The target is an exonuclease domain-containing protein from Bacillales.

Target sequence: MNYIIFDLEATCWENDRTKQNEIIEIGAVKLNENLAVIGEFQTFIKPKLNPILSDFCKKLTSISQKEVDQAPSFGEAISHFQNWIGSEYHLCSWGFYDKKQLKIKYSSKYLIG

Starting minibinder: MKKFSLSKIEYAIILFPVLYRAFRKGKKLSEIFEAALEIASEFPDSASPEEVYEKGRKVAEEIEKQ

The two are predicted to dock like this:
């Protein structure tokens, strides 16, 4: 049983809650049962609904417009990620700052898409 | 086998996004996570997630100034 530690970046705006956040980067490492790093995965993702990144987003994430413009679609990126993850895993990530517990031990589909 | 407890792994998960942004193109993801583990190992098991995050943010600021 491997552990997949991942982080997502999404489009964001400082003062506009009307826009839909879209995932624009996946970064992940794979740990074996002994908690040793055995793999890594990274992809940018081209946003569909709001393809031009805000200045706020670029400053916060350090992701450039060129990187997302040249990136695969969400569907392609998720397919690549799922293939890399494999079959027996726990997905693990840190949520927003007010989350106090990490819990990704058994439900992979809660955190993808 | 194991140098790190589960609490240290949990702390490293908190640190990973912050260090990832700071190192971005200068290090492999595996190296970034291992750096997160080293920093995580310095916290007592009673450290709050917020304390760990704040330390990570300060480390990231130092890296970005380089």
């Amino acid at each position: 049983m491997n552990y997949i530690i991942f982080d997502l970046e999404a489009t964001c705006w400082e003062n506009d809650r009307t826009k839909q956040n879209e995932i624009i980067e996946i970064g992940a490492v794979k740990l074996n049962e002994n908690l040793a790093v055995i793999g890594e995965f990274q992809t940018f993702i081209k946003p569909k609904l709001n393809p031009i990144l805000s200045d706020f987003c670029k400053k916060l994430t350090s992701i450039s417009q060129k990187e997302v413009d040249q990136a695969p679609s969400f569907g392609e990126a998720i397919s690549h990620f799922q293939n890399w993850i494999g079959s027996e895993y726990h997905l693990c990530s840190w949520g927003f700052y007010d989350k106090k517990q990490l819990k990704i031990k058994y439900s992979s589909k809660y955190l993808i898409g | 086998m194991k140098k790190f407890s589960l609490s240290k792994i949990e702390y490293a998960i908190i640190l990973f996004p912050v260090l990832y942004r700071a190192f971005r193109k200068g290090k492999k993801l595996s190296e970034i996570f291992e750096a997160a583990l080293e920093i995580a190992s310095e916290f007592p098991d009673s450290a709050s997630p917020e304390e760990v995050y704040e330390k990570g943010r300060k480390v990231a600021e130092e890296i970005e100034k380089q």

All the structures and binding outcomes that follow come from computation, and none has been measured.

The first design is Leu29Trp/Ser30His, in the binder's second helix. Leu29 lies against the target's Gly27, Glu40 and Gln42, while Ser30 hydrogen-bonds to Glu40 through both backbone and side chain. The design ranks far lower than the start, and no reliable complex is predicted. Two large rings probably cannot fit where this helix comes so close to the target's strands, though either substitution could be responsible.

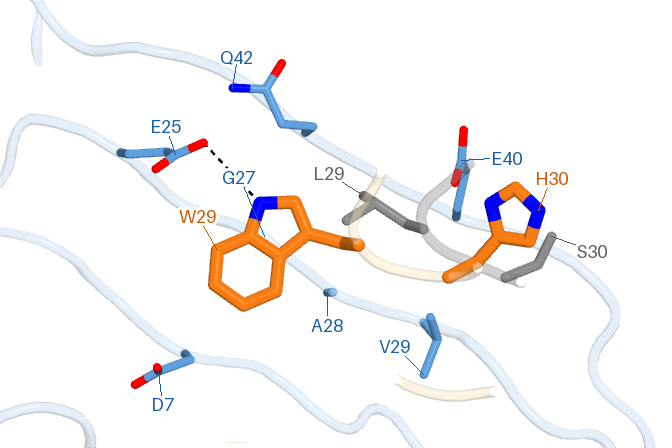
Leu29Trp/Ser30His near the target's Gly27, Glu40 and Gln42, with old side chains in gray, new ones in orange and target residues in blue. Only one of the repeated predictions is pictured each time, with dashes for its possible hydrogen bonds; only those that persist from model to model count as bonds in the text.

Leu29Phe/Phe33Tyr changes the same leucine together with Phe33, which sits a turn along on the target's Ile5, Val29 and Leu31. This is a poorer predicted binder than the start, again with no dependable placement. A ring may crowd position 29, and the tyrosine hydroxyl may find no partner among those aliphatic target residues.

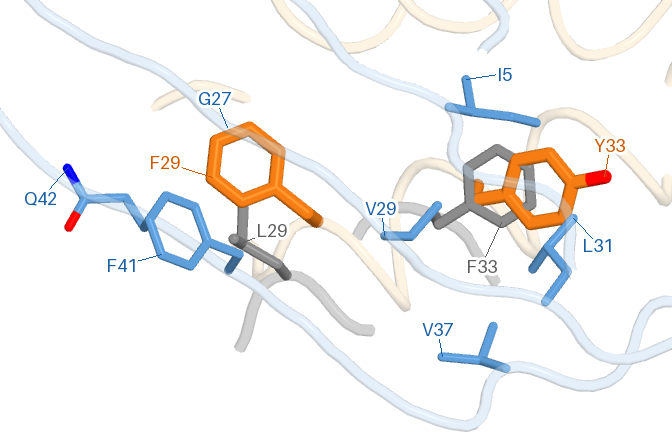
Leu29Phe/Phe33Tyr with the target's Ile5, Gly27, Val29, Leu31 and Gln42.

In Ile13Leu/Lys25Tyr, the first-helix Ile13 starts out touching the target's Ile5, Ser93 and Trp94, and Lys25, in a loop, forms a salt bridge with the target's Glu67. The design ranks lower than the start, and its position on the target is uncertain. Tyrosine cannot replace the charge pair, and leucine branches farther from the backbone than isoleucine, so either the lost charge or the altered shape might explain it.

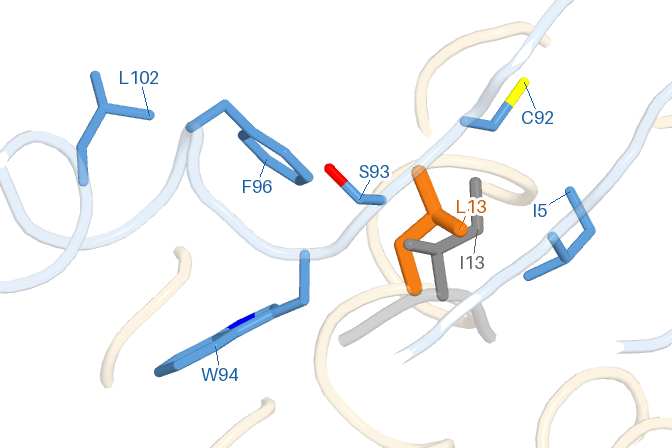
Ile13Leu beside the target's Ile5, Cys92, Ser93 and Trp94.

Met1Asn/Ile63Leu alters the two ends of the binder. Met1 rests on the target's Asn34, and Ile63, in the third helix, has no lasting contact with the target. The ranking is essentially unchanged, and the starting design stays in place. Neither new residue holds on to the target, although the binder's Glu10 and Ile14 now reach its Ile112. The contact made by Met1 appears dispensable.

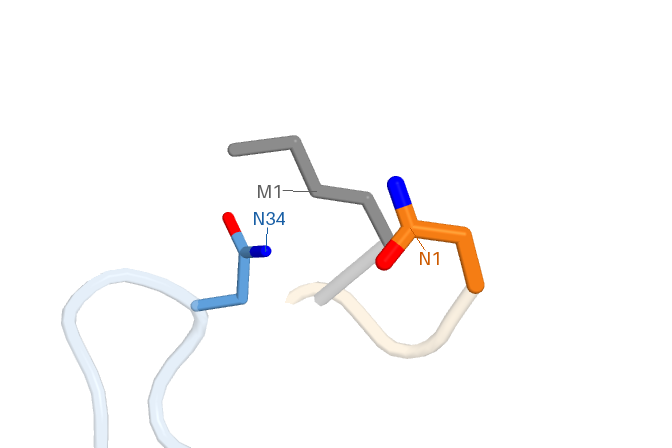
Met1Asn next to the target's Asn34.

Ile9Leu/Ile13Thr changes successive turns of the first helix, where Ile9 touches only the target's Leu35 and Ile13 meets its Ile5, Ser93 and Trp94. The result is a better predicted binder and becomes the best design so far, with both substitutions carried forward. Leu9 spreads across the target's Tyr3, Ile5 and Leu35. Thr13 keeps Ile5 and Ser93 but trades Trp94 for Cys92. Leucine plausibly reaches farther into this hydrophobic patch, while threonine keeps isoleucine's branching in a smaller, more polar form. Their contributions cannot be separated.

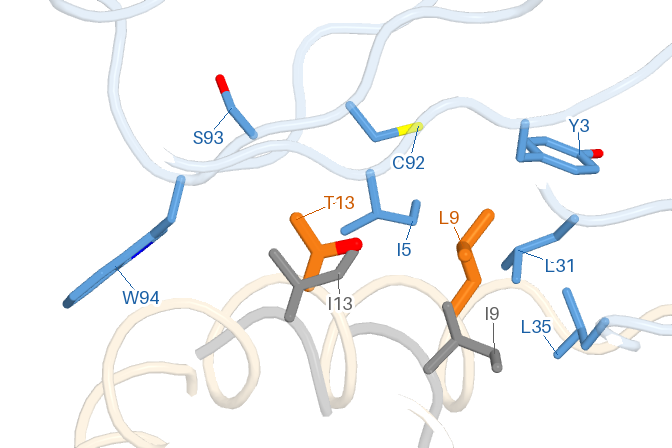
Ile9Leu/Ile13Thr among the target's Tyr3, Ile5, Leu35, Cys92, Ser93 and Trp94.

On that background comes Lys28Thr/Phe33Met. Lys28, in the loop before the second helix, only grazes the target's Glu40, and Phe33 covers its Ile5, Val29 and Leu31. This design ranks far higher and takes over as the best design so far, so both substitutions stay. Thr28 is as marginal a contact as the lysine, while Met33 retains Ile5 and Val29 and exchanges Leu31 for Val37. The binder's Leu9 gains the target's Cys92 and its Glu34 gains Val37, while Thr13 lets go of Ile5. A flexible methionine may let the helices settle more closely than a rigid ring does, though Thr28 could also contribute.

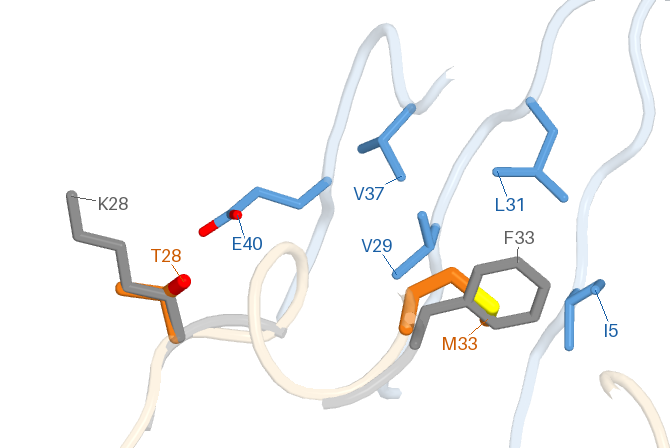
Lys28Thr/Phe33Met with the target's Ile5, Val29, Leu31, Val37 and Glu40.

Lys3Asn/Ile14Val pairs a residue near the binder's N terminus, which makes no consistent contact, with the first-helix Ile14, which leans on the target's Trp94. It ranks about level with the best design so far and is not kept. Asn3 stays clear of the target and Val14 still meets the tryptophan, suggesting that isoleucine's extra carbon adds little.

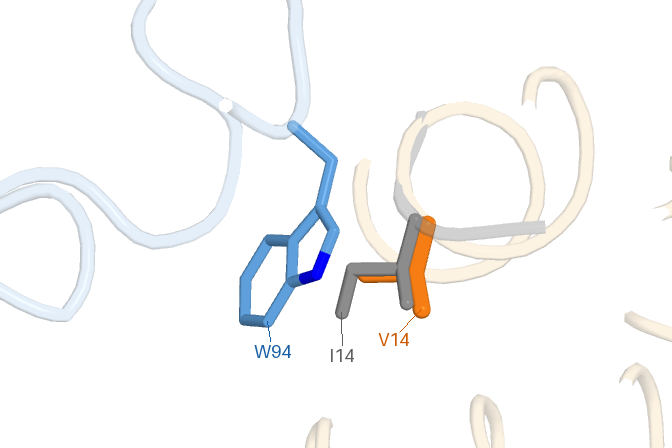
Ile14Val against the target's Trp94.

Next is Leu9Gln/Leu37Met. Leu9 by now contacts the target's Tyr3, Ile5, Leu35 and Cys92, and Leu37, in the second helix, also touches Leu35. The design ranks lower than the best so far. Met37 preserves its contact, but Gln9 holds only Tyr3 and Leu35. The binder's Arg21 also loses the target's Leu60, and its Glu34 loses Val37. The likeliest cost is a polar amide in a hydrophobic patch, though Met37 may share the blame.

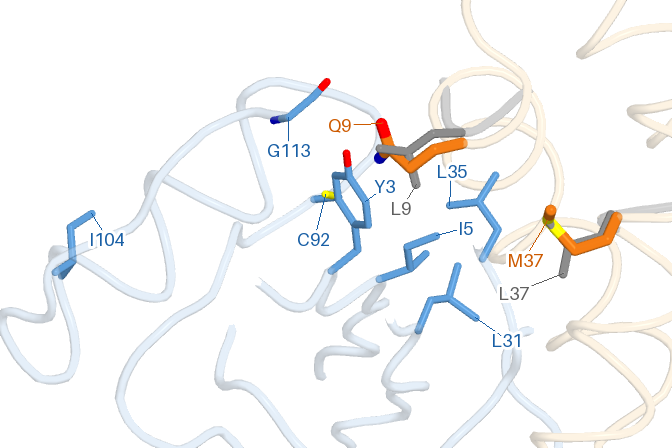
Leu9Gln/Leu37Met around the target's Tyr3, Ile5, Leu35 and Cys92.

Leu6Phe/Leu9Val changes that same Leu9 along with Leu6, a first-helix residue with no regular partner on the target. The ranking hardly moves, and the pair is not adopted. Phe6 finds no partner either. Val9 touches only the target's Tyr3 and Leu35, while the binder's Leu37 picks up Leu31. Valine thus gives up the same contacts as glutamine with no evident penalty, which suggests that nonpolar character matters more here than reaching Ile5 and Cys92.

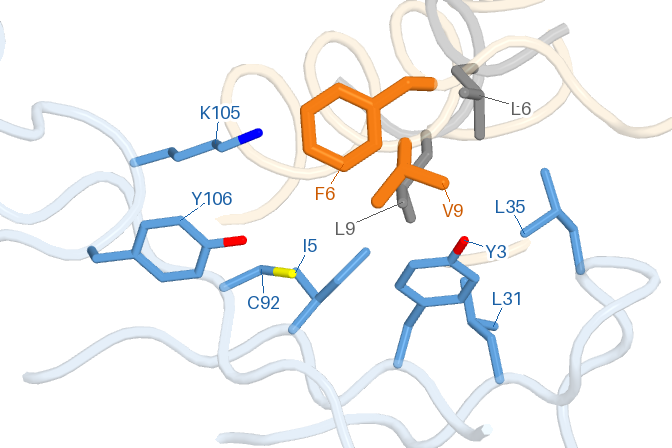
Leu6Phe/Leu9Val near the target's Tyr3, Ile5, Leu31, Leu35 and Cys92.

Tyr20Met/Tyr53Gln replaces two binder tyrosines. Tyr20, in the first helix, hydrogen-bonds to the target's Glu25 and lies against it and Gly27, whereas Tyr53, in the third, makes no sustained contact. The design is about as good a predicted binder as the best so far, which it does not displace. Met20 merely brushes the target's Asp7 and Gly27, as Gln53 does its Trp94. The binder's Leu37 gains the target's Leu31, and Leu9 loses Leu35. The hydrogen bond may be worth little, perhaps because Glu25 can interact with water instead.

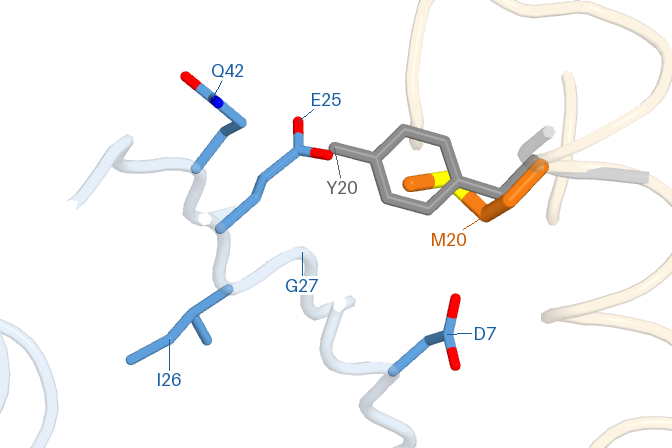
Tyr20Met beside the target's Asp7, Glu25 and Gly27.

In Lys2Glu/Leu6Ile, neither original residue has a persistent contact with the target. The design ranks much the same as the best so far and is set aside. Glu2 skims the target's Asn34, and Ile6 remains unengaged. The binder's Arg21 gains a salt bridge to the target's Asp7 but leaves Leu60, and packing is lost between binder Tyr20 and target Glu25 and between binder Leu29 and target Gln42. Even a charge reversal seems tolerable this far out on the edge.

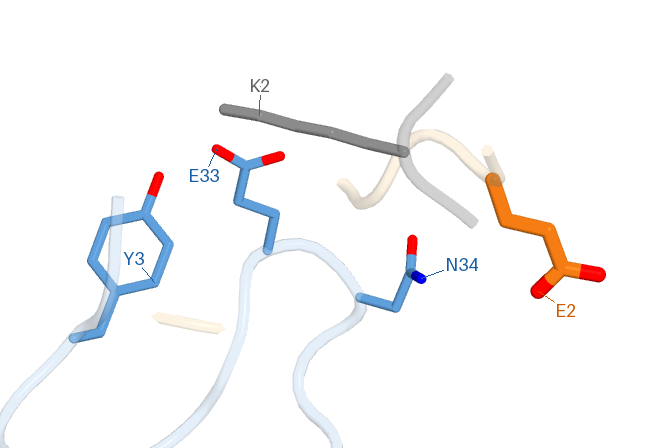
Lys2Glu near the target's Glu33 and Asn34.

Lys2Met/Leu9Phe combines the unengaged Lys2 with Leu9, which sits on the target's Tyr3, Ile5, Leu35 and Cys92. It is a far poorer predicted binder than the best design so far. Met2 makes no stable contact, and Phe9 keeps Tyr3 and Leu35 but reaches Leu31 in place of Ile5 and Cys92. The binder's Arg24 gains a salt bridge with the target's Glu9. Since valine loses those same two contacts harmlessly and position 2 tolerates glutamate, the ring's bulk is the more probable cause.

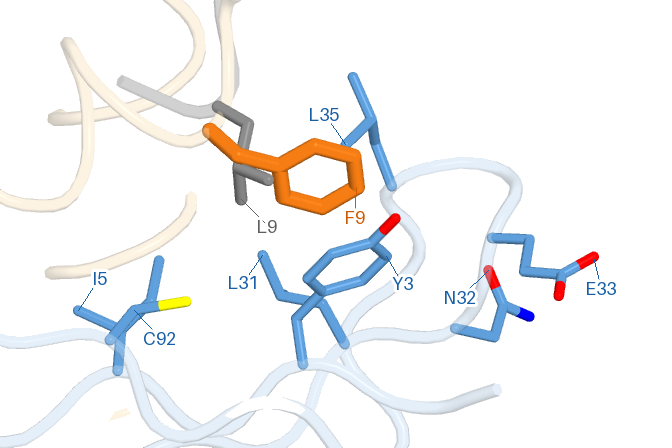
Leu9Phe among the target's Tyr3, Ile5, Leu31, Leu35 and Cys92.

Leu6Phe/Pro49Glu revisits the non-contacting Leu6 and changes Pro49, which rests on the target's Trp94 from the third helix. There is no appreciable change in rank, so neither is retained. Phe6 just reaches the target's Tyr3, and Glu49 still lies on Trp94, presumably using its methylene groups. The binder's Arg24 pairs with the target's Glu9 and its Leu37 gains Leu31, while Arg21 loses Leu60. The tryptophan does not seem to need proline in particular.

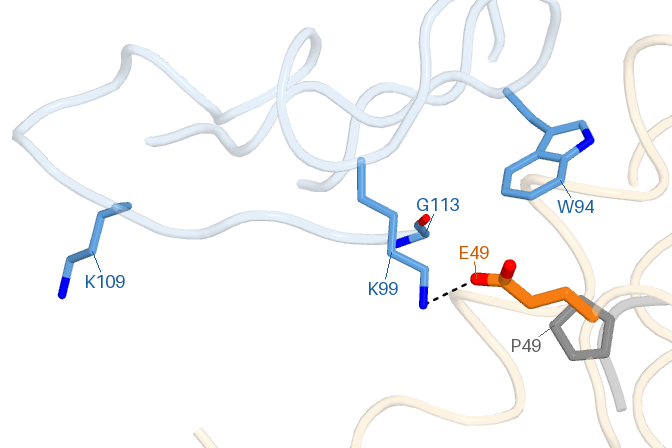
Pro49Glu next to the target's Trp94.

Leu9Ala/Phe16Val takes Leu9, on its hydrophobic patch, together with Phe16, which extends from the first helix over the target's Ile5, Phe6, Asp7, Gly27, Ala28 and Val29. The design ranks far lower than the best so far and yields no trustworthy binding mode. Both substitutions strip away nonpolar surface, probably leaving the center of the interface underfilled. Phe16's broad footprint makes it a strong suspect, but alanine may also be too small at position 9.

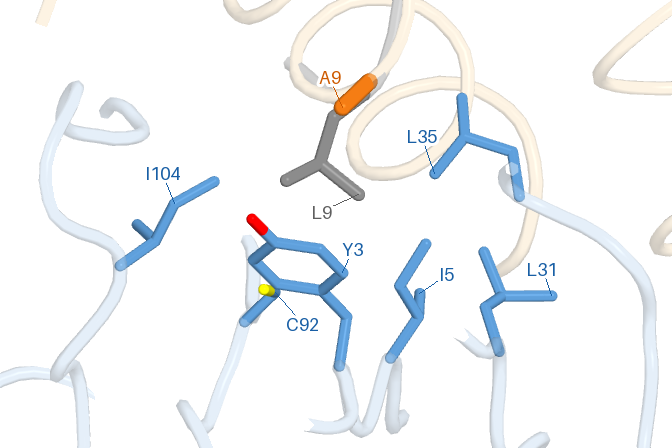
Leu9Ala laid onto the earlier design's pose, with the target's Tyr3, Ile5, Leu35 and Cys92.

Leu9Met/Ser30Gly alters Leu9 and the serine that makes two kinds of hydrogen bond to the target's Glu40. This is a poorer predicted binder than the best design so far. Met9 keeps all of leucine's target partners and adds Tyr110, while Gly30 retains only the backbone bond. The missing hydroxyl and glycine's weak helix propensity offer a reasonable explanation, although methionine could fit less well despite its extra contact.

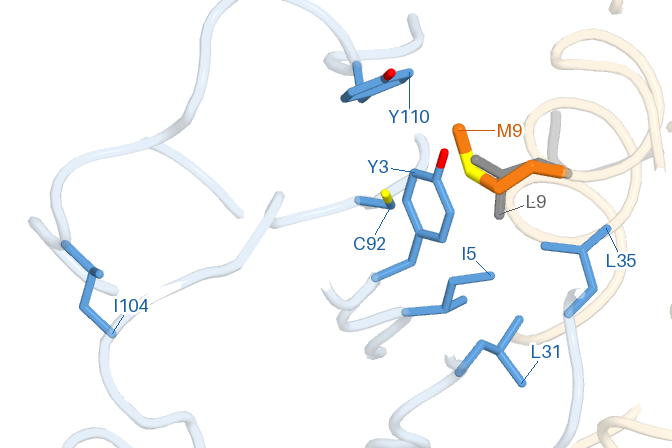
Leu9Met with the target's Tyr3, Ile5, Leu35, Cys92 and Tyr110.

Met33Phe/Pro49Tyr restores the original residue at position 33, where methionine touches the target's Ile5, Val29 and Val37, and replaces the proline on its Trp94. The design ranks lower than the best so far. Phe33 swaps Ile5 for Leu31, and Tyr49 has only a glancing contact with Trp94. The binder's Leu9 loses the target's Ile5 and Cys92, and its Lys8 loses Leu35, while binder residues Met1, Thr13 and Ser30 gain Asn34, Ile5 and Val37, respectively. This fits the idea that methionine seats the helices better, though Tyr49 prevents a clean comparison.

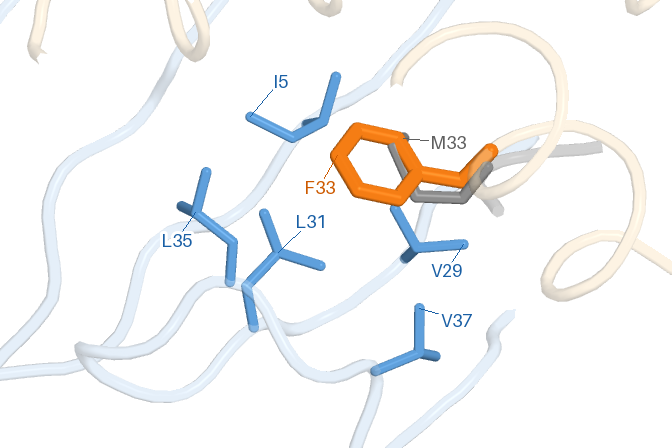
Met33Phe against the target's Ile5, Val29, Leu31 and Val37.

Glu34Tyr/Leu37Tyr lies in the second helix, where Glu34 touches the target's Val37 and Leu37 its Leu35. Compared with the best design so far, it is a poorer predicted binder. Each tyrosine keeps the existing partner and adds a hydrogen bond to its backbone. However, the binder's Lys8 loses the target's Leu35, and Leu9 loses Ile5 and Cys92. The two rings may shift the neighboring first helix at a cost that the new bonds do not repay.

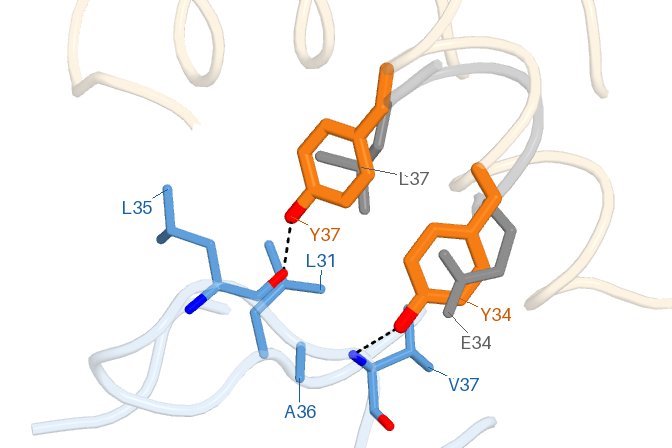
Glu34Tyr/Leu37Tyr alongside the target's Leu35 and Val37.

The best design overall carries Ile9Leu/Ile13Thr/Lys28Thr/Phe33Met. It ranks far higher than the start, and its interface is predicted with confidence.

Final sequence: MKKFSLSKLEYATILFPVLYRAFRKGKTLSEIMEAALEIASEFPDSASPEEVYEKGRKVAEEIEKQ

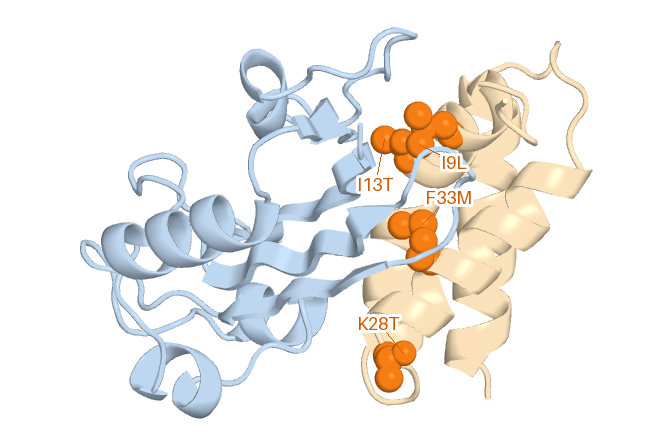
The final complex, with the target in pale blue, the binder in pale orange and the side chains that differ from the start as orange spheres.

The predictions favor a binder that covers the target's hydrophobic strand surface, around Tyr3, Ile5 and Val29 and out to Leu35 and Val37, with side chains of well-matched size. That means a medium aliphatic residue at binder position 9, leucine or valine, the broad ring of Phe16, and a flexible Met33. Thr13 sits by the target's Cys92 and Ser93, and Thr28 accompanies Met33 in the largest gain. The predictions also favor keeping Leu29 and a small hydrogen-bonding Ser30 at the target's Glu40. The binder's Arg21 and Arg24 complement the target's Glu9 and Glu25, but their importance is untested. Binder positions 1, 2, 3, 6, 14, 20, 53 and 63 accept the substitutions tried, and position 49 accepts glutamate.

Because all substitutions come in pairs, the things to avoid are inferred: a polar or aromatic residue at position 9, shrinking positions 9 and 16 together, glycine at 30, and rings at 29, 30, 33, 34 or 37 along the second helix. Added contacts and hydrogen bonds do not by themselves improve predicted binding to this target, which seems to depend more on how well the first two helices fit side by side on its strands.